A lysine stands out among the alanines, leucines and other largely nonpolar residues of a helical surface on the target, a carboxymuconolactone decarboxylase-like domain-containing protein from Paenibacillus. A 91-residue minibinder with three helices is modelled against this surface.

Target sequence: MLQLLPELHRKYTDFVEEALRAEYLSPRDRALVELTSAMIIGDQEDLRKALISAKQEFITNEEIGQVAGIIAVAKTKKLFNETSTQEGILPQSSQSECCR

Starting binder: NNSGLAMLLGLLLLDLIDKAQAAVEESRKGPGSKAAKRAKKEFKDRAEKVSKVKDEFEESIKKNGEDPADKHFAAFVKFVLERSKAIVAAQ

This is the structural model for those sequences.
């Protein structure tokens, strides 16, 4: 097991390097995807690195705010739909005591 | 100025939504539990911060030039803030 861990780590590193070397996304598009991924996952170190990379690709603060807004729309889909479709659709509903 | 506040506001908005989702989830698991009350308090504290930064952003727009995109973003933040507060209050 321990003799495999360094080899597995190296193979993983090689895979990551090949995936990131792919030519299908421009550097700017890749930076946007990495930023989006960091915002969704919520890891602060990844977010800090992604923000630096985004600035290096001349992504503006307004564009970063827009990415956050797009993510916000996606994140609220479940939150808003669950509260509107199942219970407590309107505060004045007399049927849902659990909403009070 | 505007651009720095817009970025900060966007990031705070994401955390606000996460805290709203947590408040709903904990309330479903245990209505009135300590975990649900804690999640609601964390949401309320973050909502206060988002509201303050939004107000600061709106003031910055007045001082530094009114870009339609900045106005639309501020309105979107207000909408999410108001809607999420109503949802959490109903829990």
């Amino acid at each position: 097991m321990l003799q495999l861990l360094p080899e597995l780590h190296r193979k993983y590193t090689d895979f990551v390097e090949e995936a990131l070397r792919a030519e299908y996304l421009s550097p700017r598009d890749r930076a946007l995807v990495e930023l989006t991924s960091a915002m969704i996952i919520g890891d602060q170190e990844d977010l800090r690195k992604a923000l630096i990379s985004a600035k290096q690709e001349f992504i503006t603060n307004e564009e970063i705010g827009q990415v956050a807004g797009i993510i916000a729309v996606a994140k609220t889909k479940k939150l808003f739909n669950e509260t509107s479709t199942q219970e407590g659709i309107l505060p004045q509903s007399s049927q849902s005591e659990c909403c009070r | 100025n505007n651009s720095g506040l817009a970025m900060l506001l966007g990031l705070l908005l994401l955390d606000l939504i996460d805290k709203a989702q947590a408040a709903v989830e904990e309330s479903r698991k245990g209505p009135g539990s300590k975990a649900a009350k804690r999640a609601k308090k964390e949401f309320k504290d973050r909502a206060e911060k988002v509201s303050k930064v939004k107000d600061e952003f709106e003031e910055s727009i007045k001082k530094n030039g009114e870009d339609p995109a900045d106005k639309h973003f501020a309105a979107f933040v207000k909408f999410v803030l108001e809607r999420s507060k109503a949802i959490v209050a109903a829990q």

All structures and all shifts in binding described here come from computation, and no measurement confirms them. Each variant is built on and compared with the reference, the best design so far. Substitutions are always in the binder, whose first and third helices face the target.

## Variant 1

Binder L11 rests on target L47, binder I17 on target A72, K75 and T76, and binder A20 grazes target L79. What do L11→Q, I17→Y and A20→P do?

The modelled interaction gets weaker, and no reliable pose emerges. Proline probably disrupts the first helix, though the polar glutamine or bulky tyrosine could also contribute.

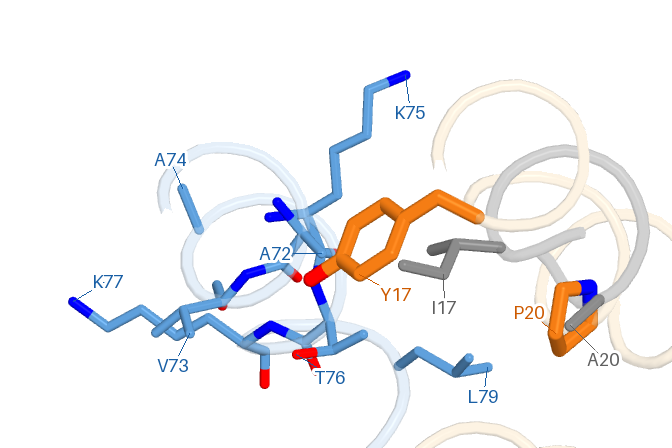
I17→Y and A20→P overlaid on the earlier pose near target A72, K75, T76 and L79, with old side chains gray, new ones orange and target residues blue. Dashes in these pictures mark polar contacts in a single prediction; a bond that most other predictions lack is treated as absent in the text.

## Variant 2

Binder L14 lies against target M39, A68, I71 and A72. Binder Q21 touches target L79 and hydrogen-bonds to the backbone of target K75, while binder F73 skims target G65. How do L14→P, Q21→E and F73→L fare?

They weaken the modelled interaction and leave the binder's placement uncertain. Proline is the main suspect, since it removes a well-packed side chain and a helical backbone hydrogen bond.

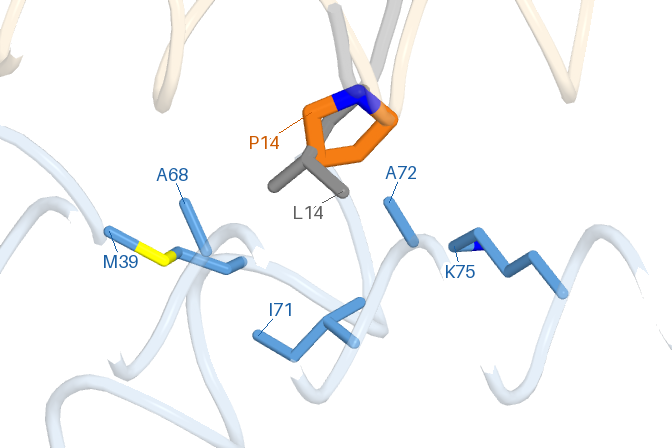
L14→P beside target M39, A68, I71 and A72.

## Variant 3

Binder L11 meets target L47, binder V24 meets target L79, and binder K54 has no steady target contact. What follows from L11→F, V24→L and K54→L?

The modelled interaction is about as strong as before, so the reference stays. F11 reaches target M39, L47 and I64, but L24 only brushes target L79 and T83, and binder S3 loses its packing and side-chain hydrogen bond with target N61. Gains and losses may cancel.

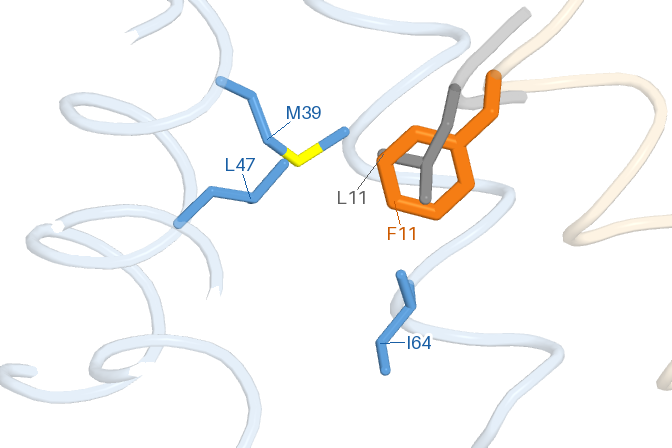
L11→F with target M39, L47 and I64.

## Variant 4

Binder M7 contacts target N61 and I64, binder A20 is at the edge of target L79, and binder R83 leans on target F80. What happens with M7→G, A20→Q and R83→Y?

A weaker modelled interaction results, without a dependable pose. Glycine removes the methionine's packing and tends to loosen helices, which may explain part of the loss.

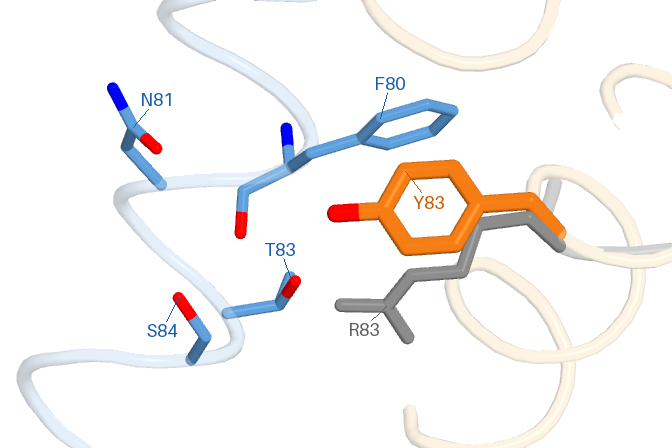
R83→Y overlaid on the earlier pose near target F80 and T83.

## Variant 5

Binder L14 covers target M39, A68, I71 and A72, and binder I17 covers target A72, K75 and T76. Binder H72 has no steady partner on the target. What is the effect of L14→I, I17→L and H72→K?

The modelled interaction gets much stronger, and this variant becomes the reference. The pose shifts: I14 adds target K75, L17 keeps the same neighbours, and K72 makes no steady contact. Binder A20 and V24 now pack on target L79 and T83, respectively. Binder Q21 trades its hydrogen bond to the target's K75 backbone for one to E82, while binder S3 loosens from target N61. Swapping the branching of two nonpolar side chains may seat the helix better, but no substitution is tested alone.

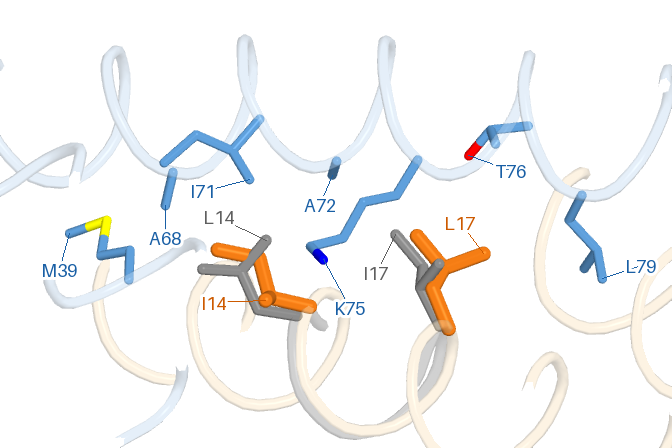
L14→I and I17→L along target M39, A68, I71, A72, K75 and T76.

## Variant 6

Binder F79 packs against target F80, binder A86 just reaches target I89, and binder L12 has no steady target contact. Where do L12→H, F79→Y and A86→K lead?

They give a stronger modelled interaction and a new reference. Y79 keeps target F80, adds packing on target I89 and hydrogen-bonds to the target's backbone at I89 and L90. Binder M7 gains target G65. As H12 and K86 make no steady target contact, tyrosine, with its hydroxyl on an aromatic ring, is the likeliest contributor.

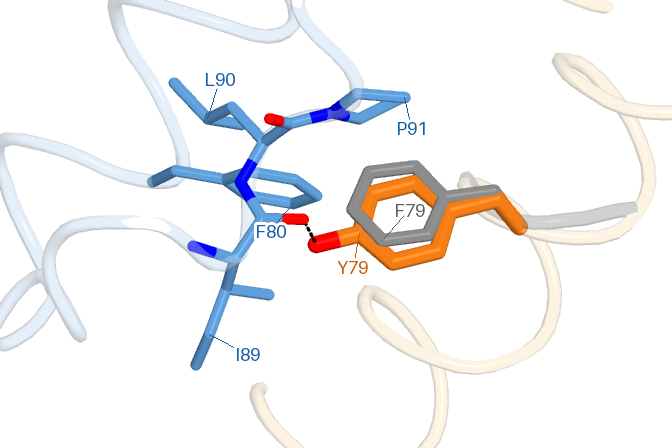
F79→Y with target F80, I89 and L90, with the two binders superposed.

## Variant 7

Binder I14 sits among target M39, A68, I71, A72 and K75. Binder D18 forms a salt bridge with that lysine, and binder D70 has no steady target contact. What comes of I14→E, D18→A and D70→E?

The modelled interaction becomes far weaker, with no trustworthy pose. Placing a charge in a nonpolar patch and removing a salt bridge are both plausible causes.

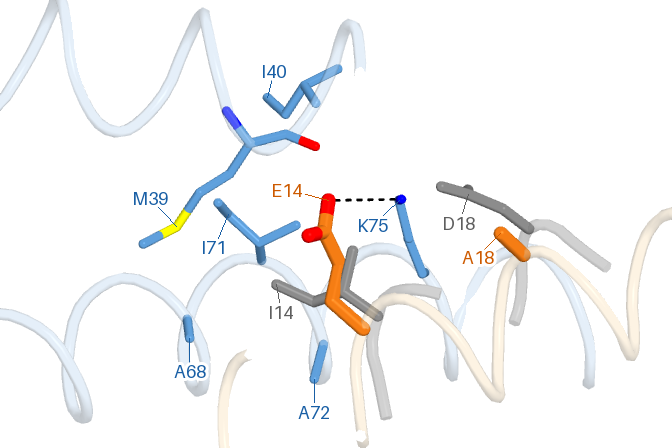
I14→E and D18→A near target M39, A68, I71, A72 and K75.

## Variant 8

Binder L11 now touches target M39, binder L17 spans target A72, K75 and T76, and binder R83 meets target F80 and I89. How does the design respond to L11→Q, L17→V and R83→Q?

Its modelled interaction weakens sharply, and the pose cannot be settled. Shorter side chains at binder positions 17 and 83 and a polar one at 11 probably reduce nonpolar packing.

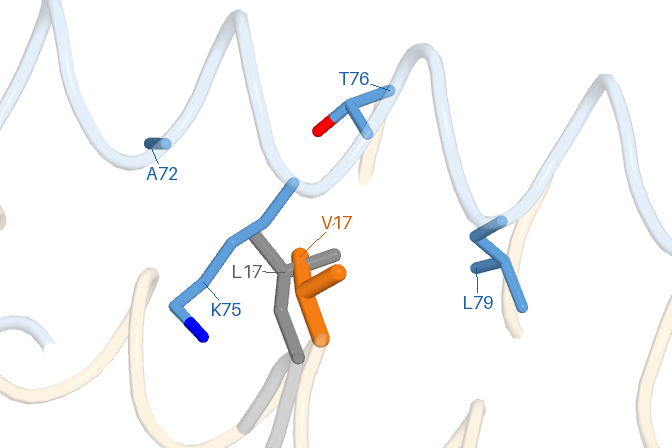
L17→V facing target A72, K75 and T76.

## Variant 9

Binder L11 contacts target M39, and binder F76 lies on target V73 and T76. Binder Y79 packs on target F80 and I89 and hydrogen-bonds to the nearby target backbone. What do L11→Y, F76→E and Y79→F bring?

The modelled interaction is much weaker, and no convincing pose appears. Glutamate likely suits the surface around target V73 poorly, and F79 lacks the hydroxyl for those hydrogen bonds.

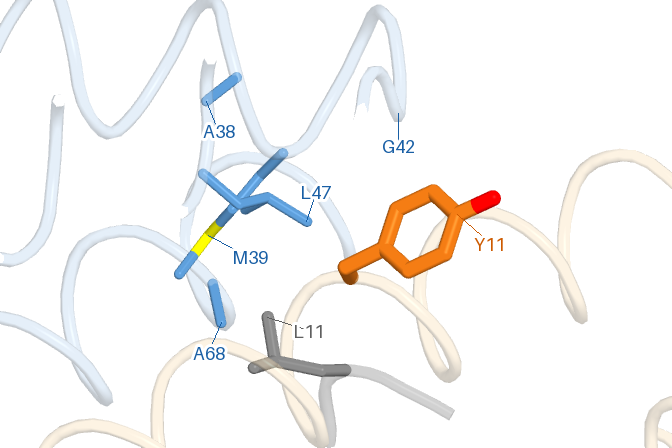
L11→Y near target M39 and L47.

## Variant 10

Binder M7 rests on target N61, I64 and G65, binder L11 on target M39, and binder R83 on target F80 and I89. What results from M7→Y, L11→V and R83→D?

The modelled interaction weakens greatly, leaving the pose unresolved. Tyrosine may crowd the target helix, while valine and aspartate may be too short to keep the old packing.

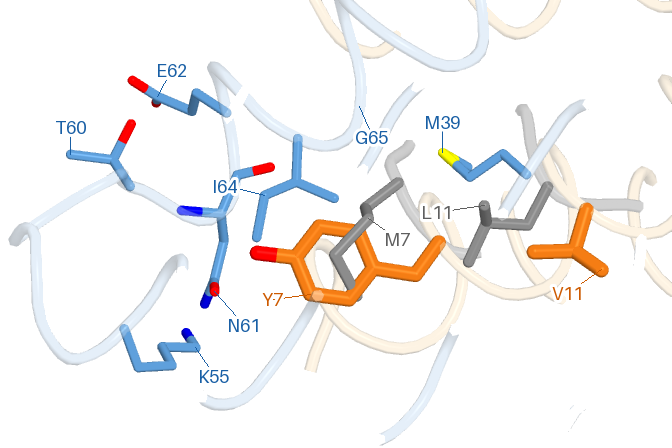
M7→Y and L11→V near target M39, N61, I64 and G65.

## Variant 11

Binder M7 touches target N61, I64 and G65, binder L11 touches target M39, and binder Y79 engages target F80, I89 and L90. How do M7→I, L11→F and Y79→R compare?

The modelled interaction comes out weaker. F11 adds target L51, but I7 loses target G65 and R79 finds no steady partner. Binder S3 and F76 also lose target E62 and T76, respectively. Since F11 appears in the neutral variant 3, the other two substitutions are likelier causes.

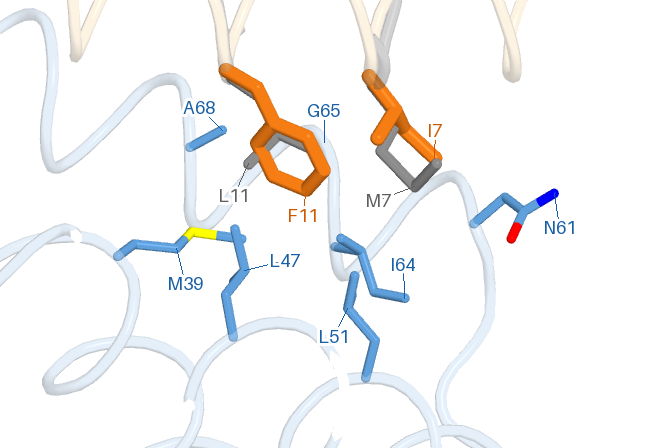
M7→I and L11→F with target M39, L51, N61 and I64.

## Variant 12

Binder S3 packs on target E62, binder L11 on target M39, and binder Y79 holds target F80, I89 and L90. What changes with S3→A, L11→P and Y79→N?

A far weaker modelled interaction follows. A3 moves to target N61 and P11 to target L47, while N79 has no steady target contact. Binder M7 loses target G65, and binder F76 exchanges target T76 for A72. Both the missing ring and a proline within the first helix probably cost something.

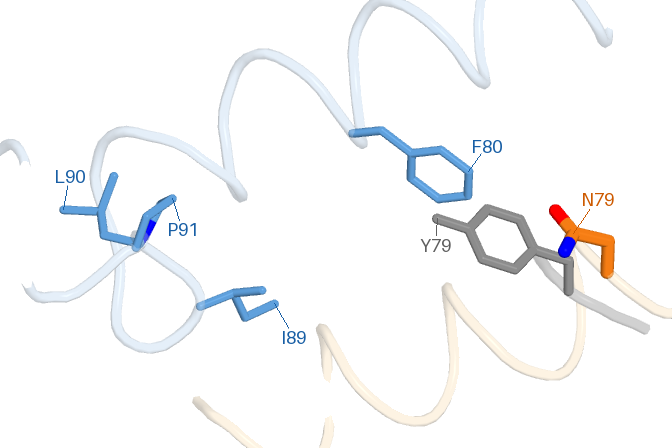
Y79→N near target F80, I89 and L90.

## Variant 13

Binder F76 contacts target V73 and T76, whereas binder E25 and D45 have no steady target contacts. What is the outcome of E25→D, D45→E and F76→W?

The modelled interaction strengthens, making this variant the reference. W76 packs on target A72 and V73, and binder V80 picks up target T76. The larger ring may cover these small residues better, although its effect is not isolated. E45 makes no steady target contact. The gain comes even though D25 lies near the like-charged target E82 and binder Y79 loses its hydrogen bond to target I89.

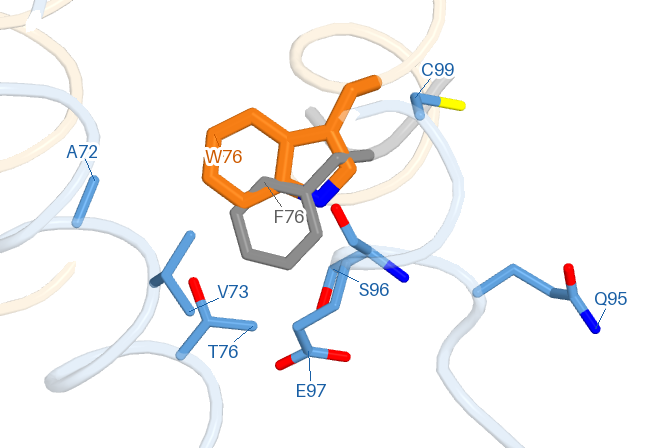
F76→W with target A72, V73 and T76.

## Variant 14

Binder N1 grazes target E62, binder G10 grazes target A68, and binder E48 has no steady target contact. What do N1→D, G10→L and E48→D produce?

They make the modelled interaction weaker. Neither aspartate holds a target contact. L10 packs on target A68 and G69, but binder S3, M7 and L13 lose target E62, N61 and A72, respectively. The leucine may wedge apart helices that glycine lets approach closely.

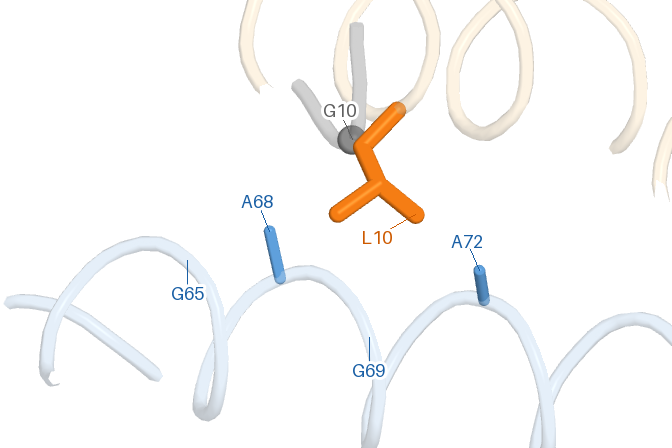
G10→L opposite target A68 and G69.

## Variant 15

Binder L11 meets target M39, binder L17 meets target A72, K75 and T76, and binder Y79 meets target F80. What happens after L11→M, L17→I and Y79→N?

The modelled interaction gets much weaker. M11 adds target L47 and I17 adds target L79, but binder A20 loses that leucine and N79 makes no steady target contact. The added contacts apparently cannot offset losing the aromatic ring, and isoleucine may also fit less well than leucine.

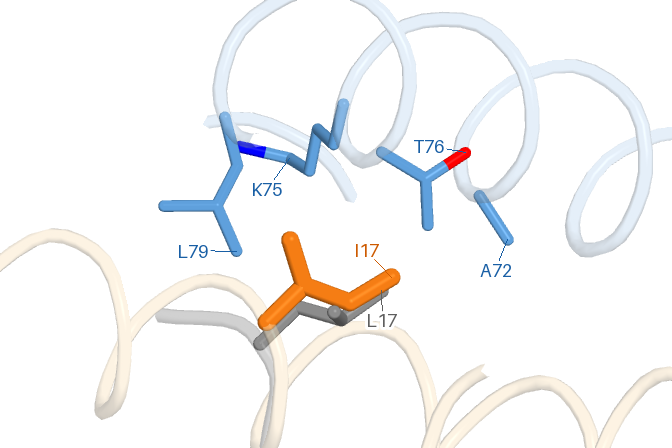
L17→I beside target A72, K75, T76 and L79.

## Variant 16

Binder N1 skims target E62, and binder L16 and V53 have no steady target contacts. How do N1→D, L16→M and V53→A fare?

The modelled interaction is essentially unchanged, and the reference stands. None of the new residues contacts the target steadily. D1 seems harmless here, which points toward G10→L as the cause in variant 14.

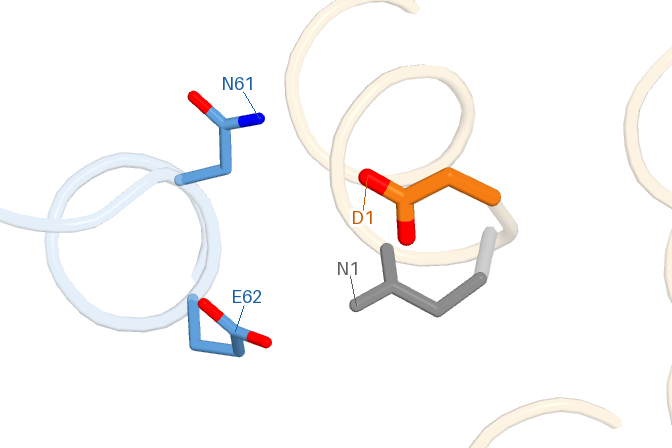
N1→D near target N61 and E62.

## Variant 17

Binder Y79 and R83 both pack on target F80, and binder K72 brushes target C99. What follows from K72→T, Y79→F and R83→P?

The modelled interaction weakens markedly. T72 and F79 lack steady target contacts, P83 touches target F80 and P91, and binder M7 loses target N61 and G65. Proline probably distorts the third helix, and the missing hydroxyl may matter too.

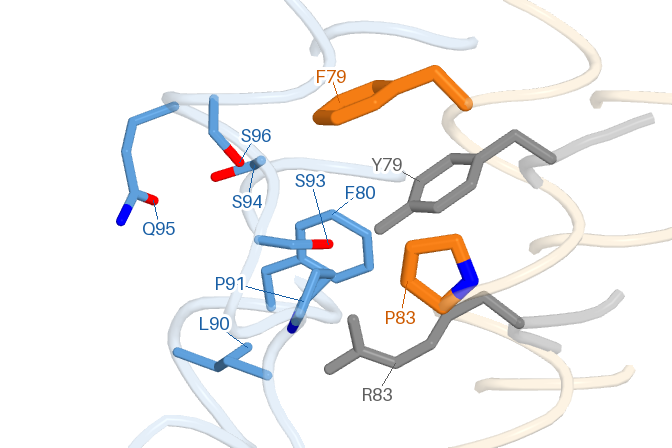
R83→P and Y79→F near target F80, L90 and P91.

## The design and its target

Variant 13 is the best overall, with a confidently predicted interface and a much stronger modelled interaction than the start. It carries L12→H, L14→I, I17→L, E25→D, D45→E, H72→K, F76→W, F79→Y and A86→K.

Final binder: NNSGLAMLLGLHLIDLLDKAQAAVDESRKGPGSKAAKRAKKEFKERAEKVSKVKDEFEESIKKNGEDPADKKFAAWVKYVLERSKKIVAAQ

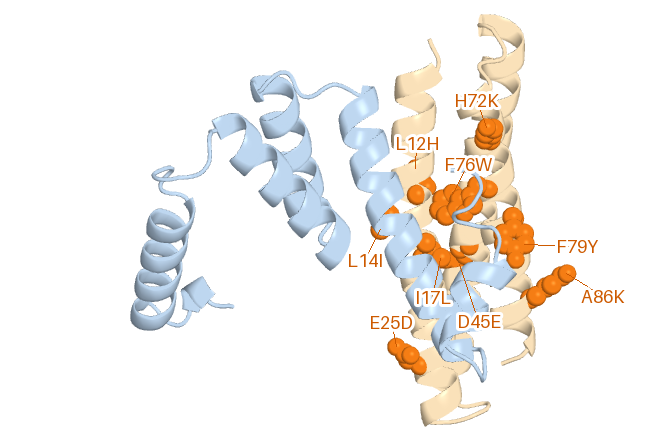
The whole complex, with the target pale blue, the binder pale orange and side chains that differ from the start as orange spheres.

Because the substitutions come in groups, preferences at single positions remain inferences. On the binder's first helix, the predictions favor medium-sized nonpolar side chains: M7 against target I64 and G65, L11 against target M39, I14 against target A68 and I71, and L17 against target A72 and T76. They also favor keeping binder position 10 small. Polar partners complete this face, with binder D18 pairing with target K75, and binder Q21 and R28 hydrogen-bonding to target E82.

On the third helix, the predictions favor tryptophan at binder position 76, over target A72 and V73, and binder Y79, R83 and I87 around target F80. Every variant that replaces Y79 or R83 has a weaker modelled interaction. The predictions argue against proline in either contacting helix, acidic side chains at binder positions 14 and 76, and bulk at 10.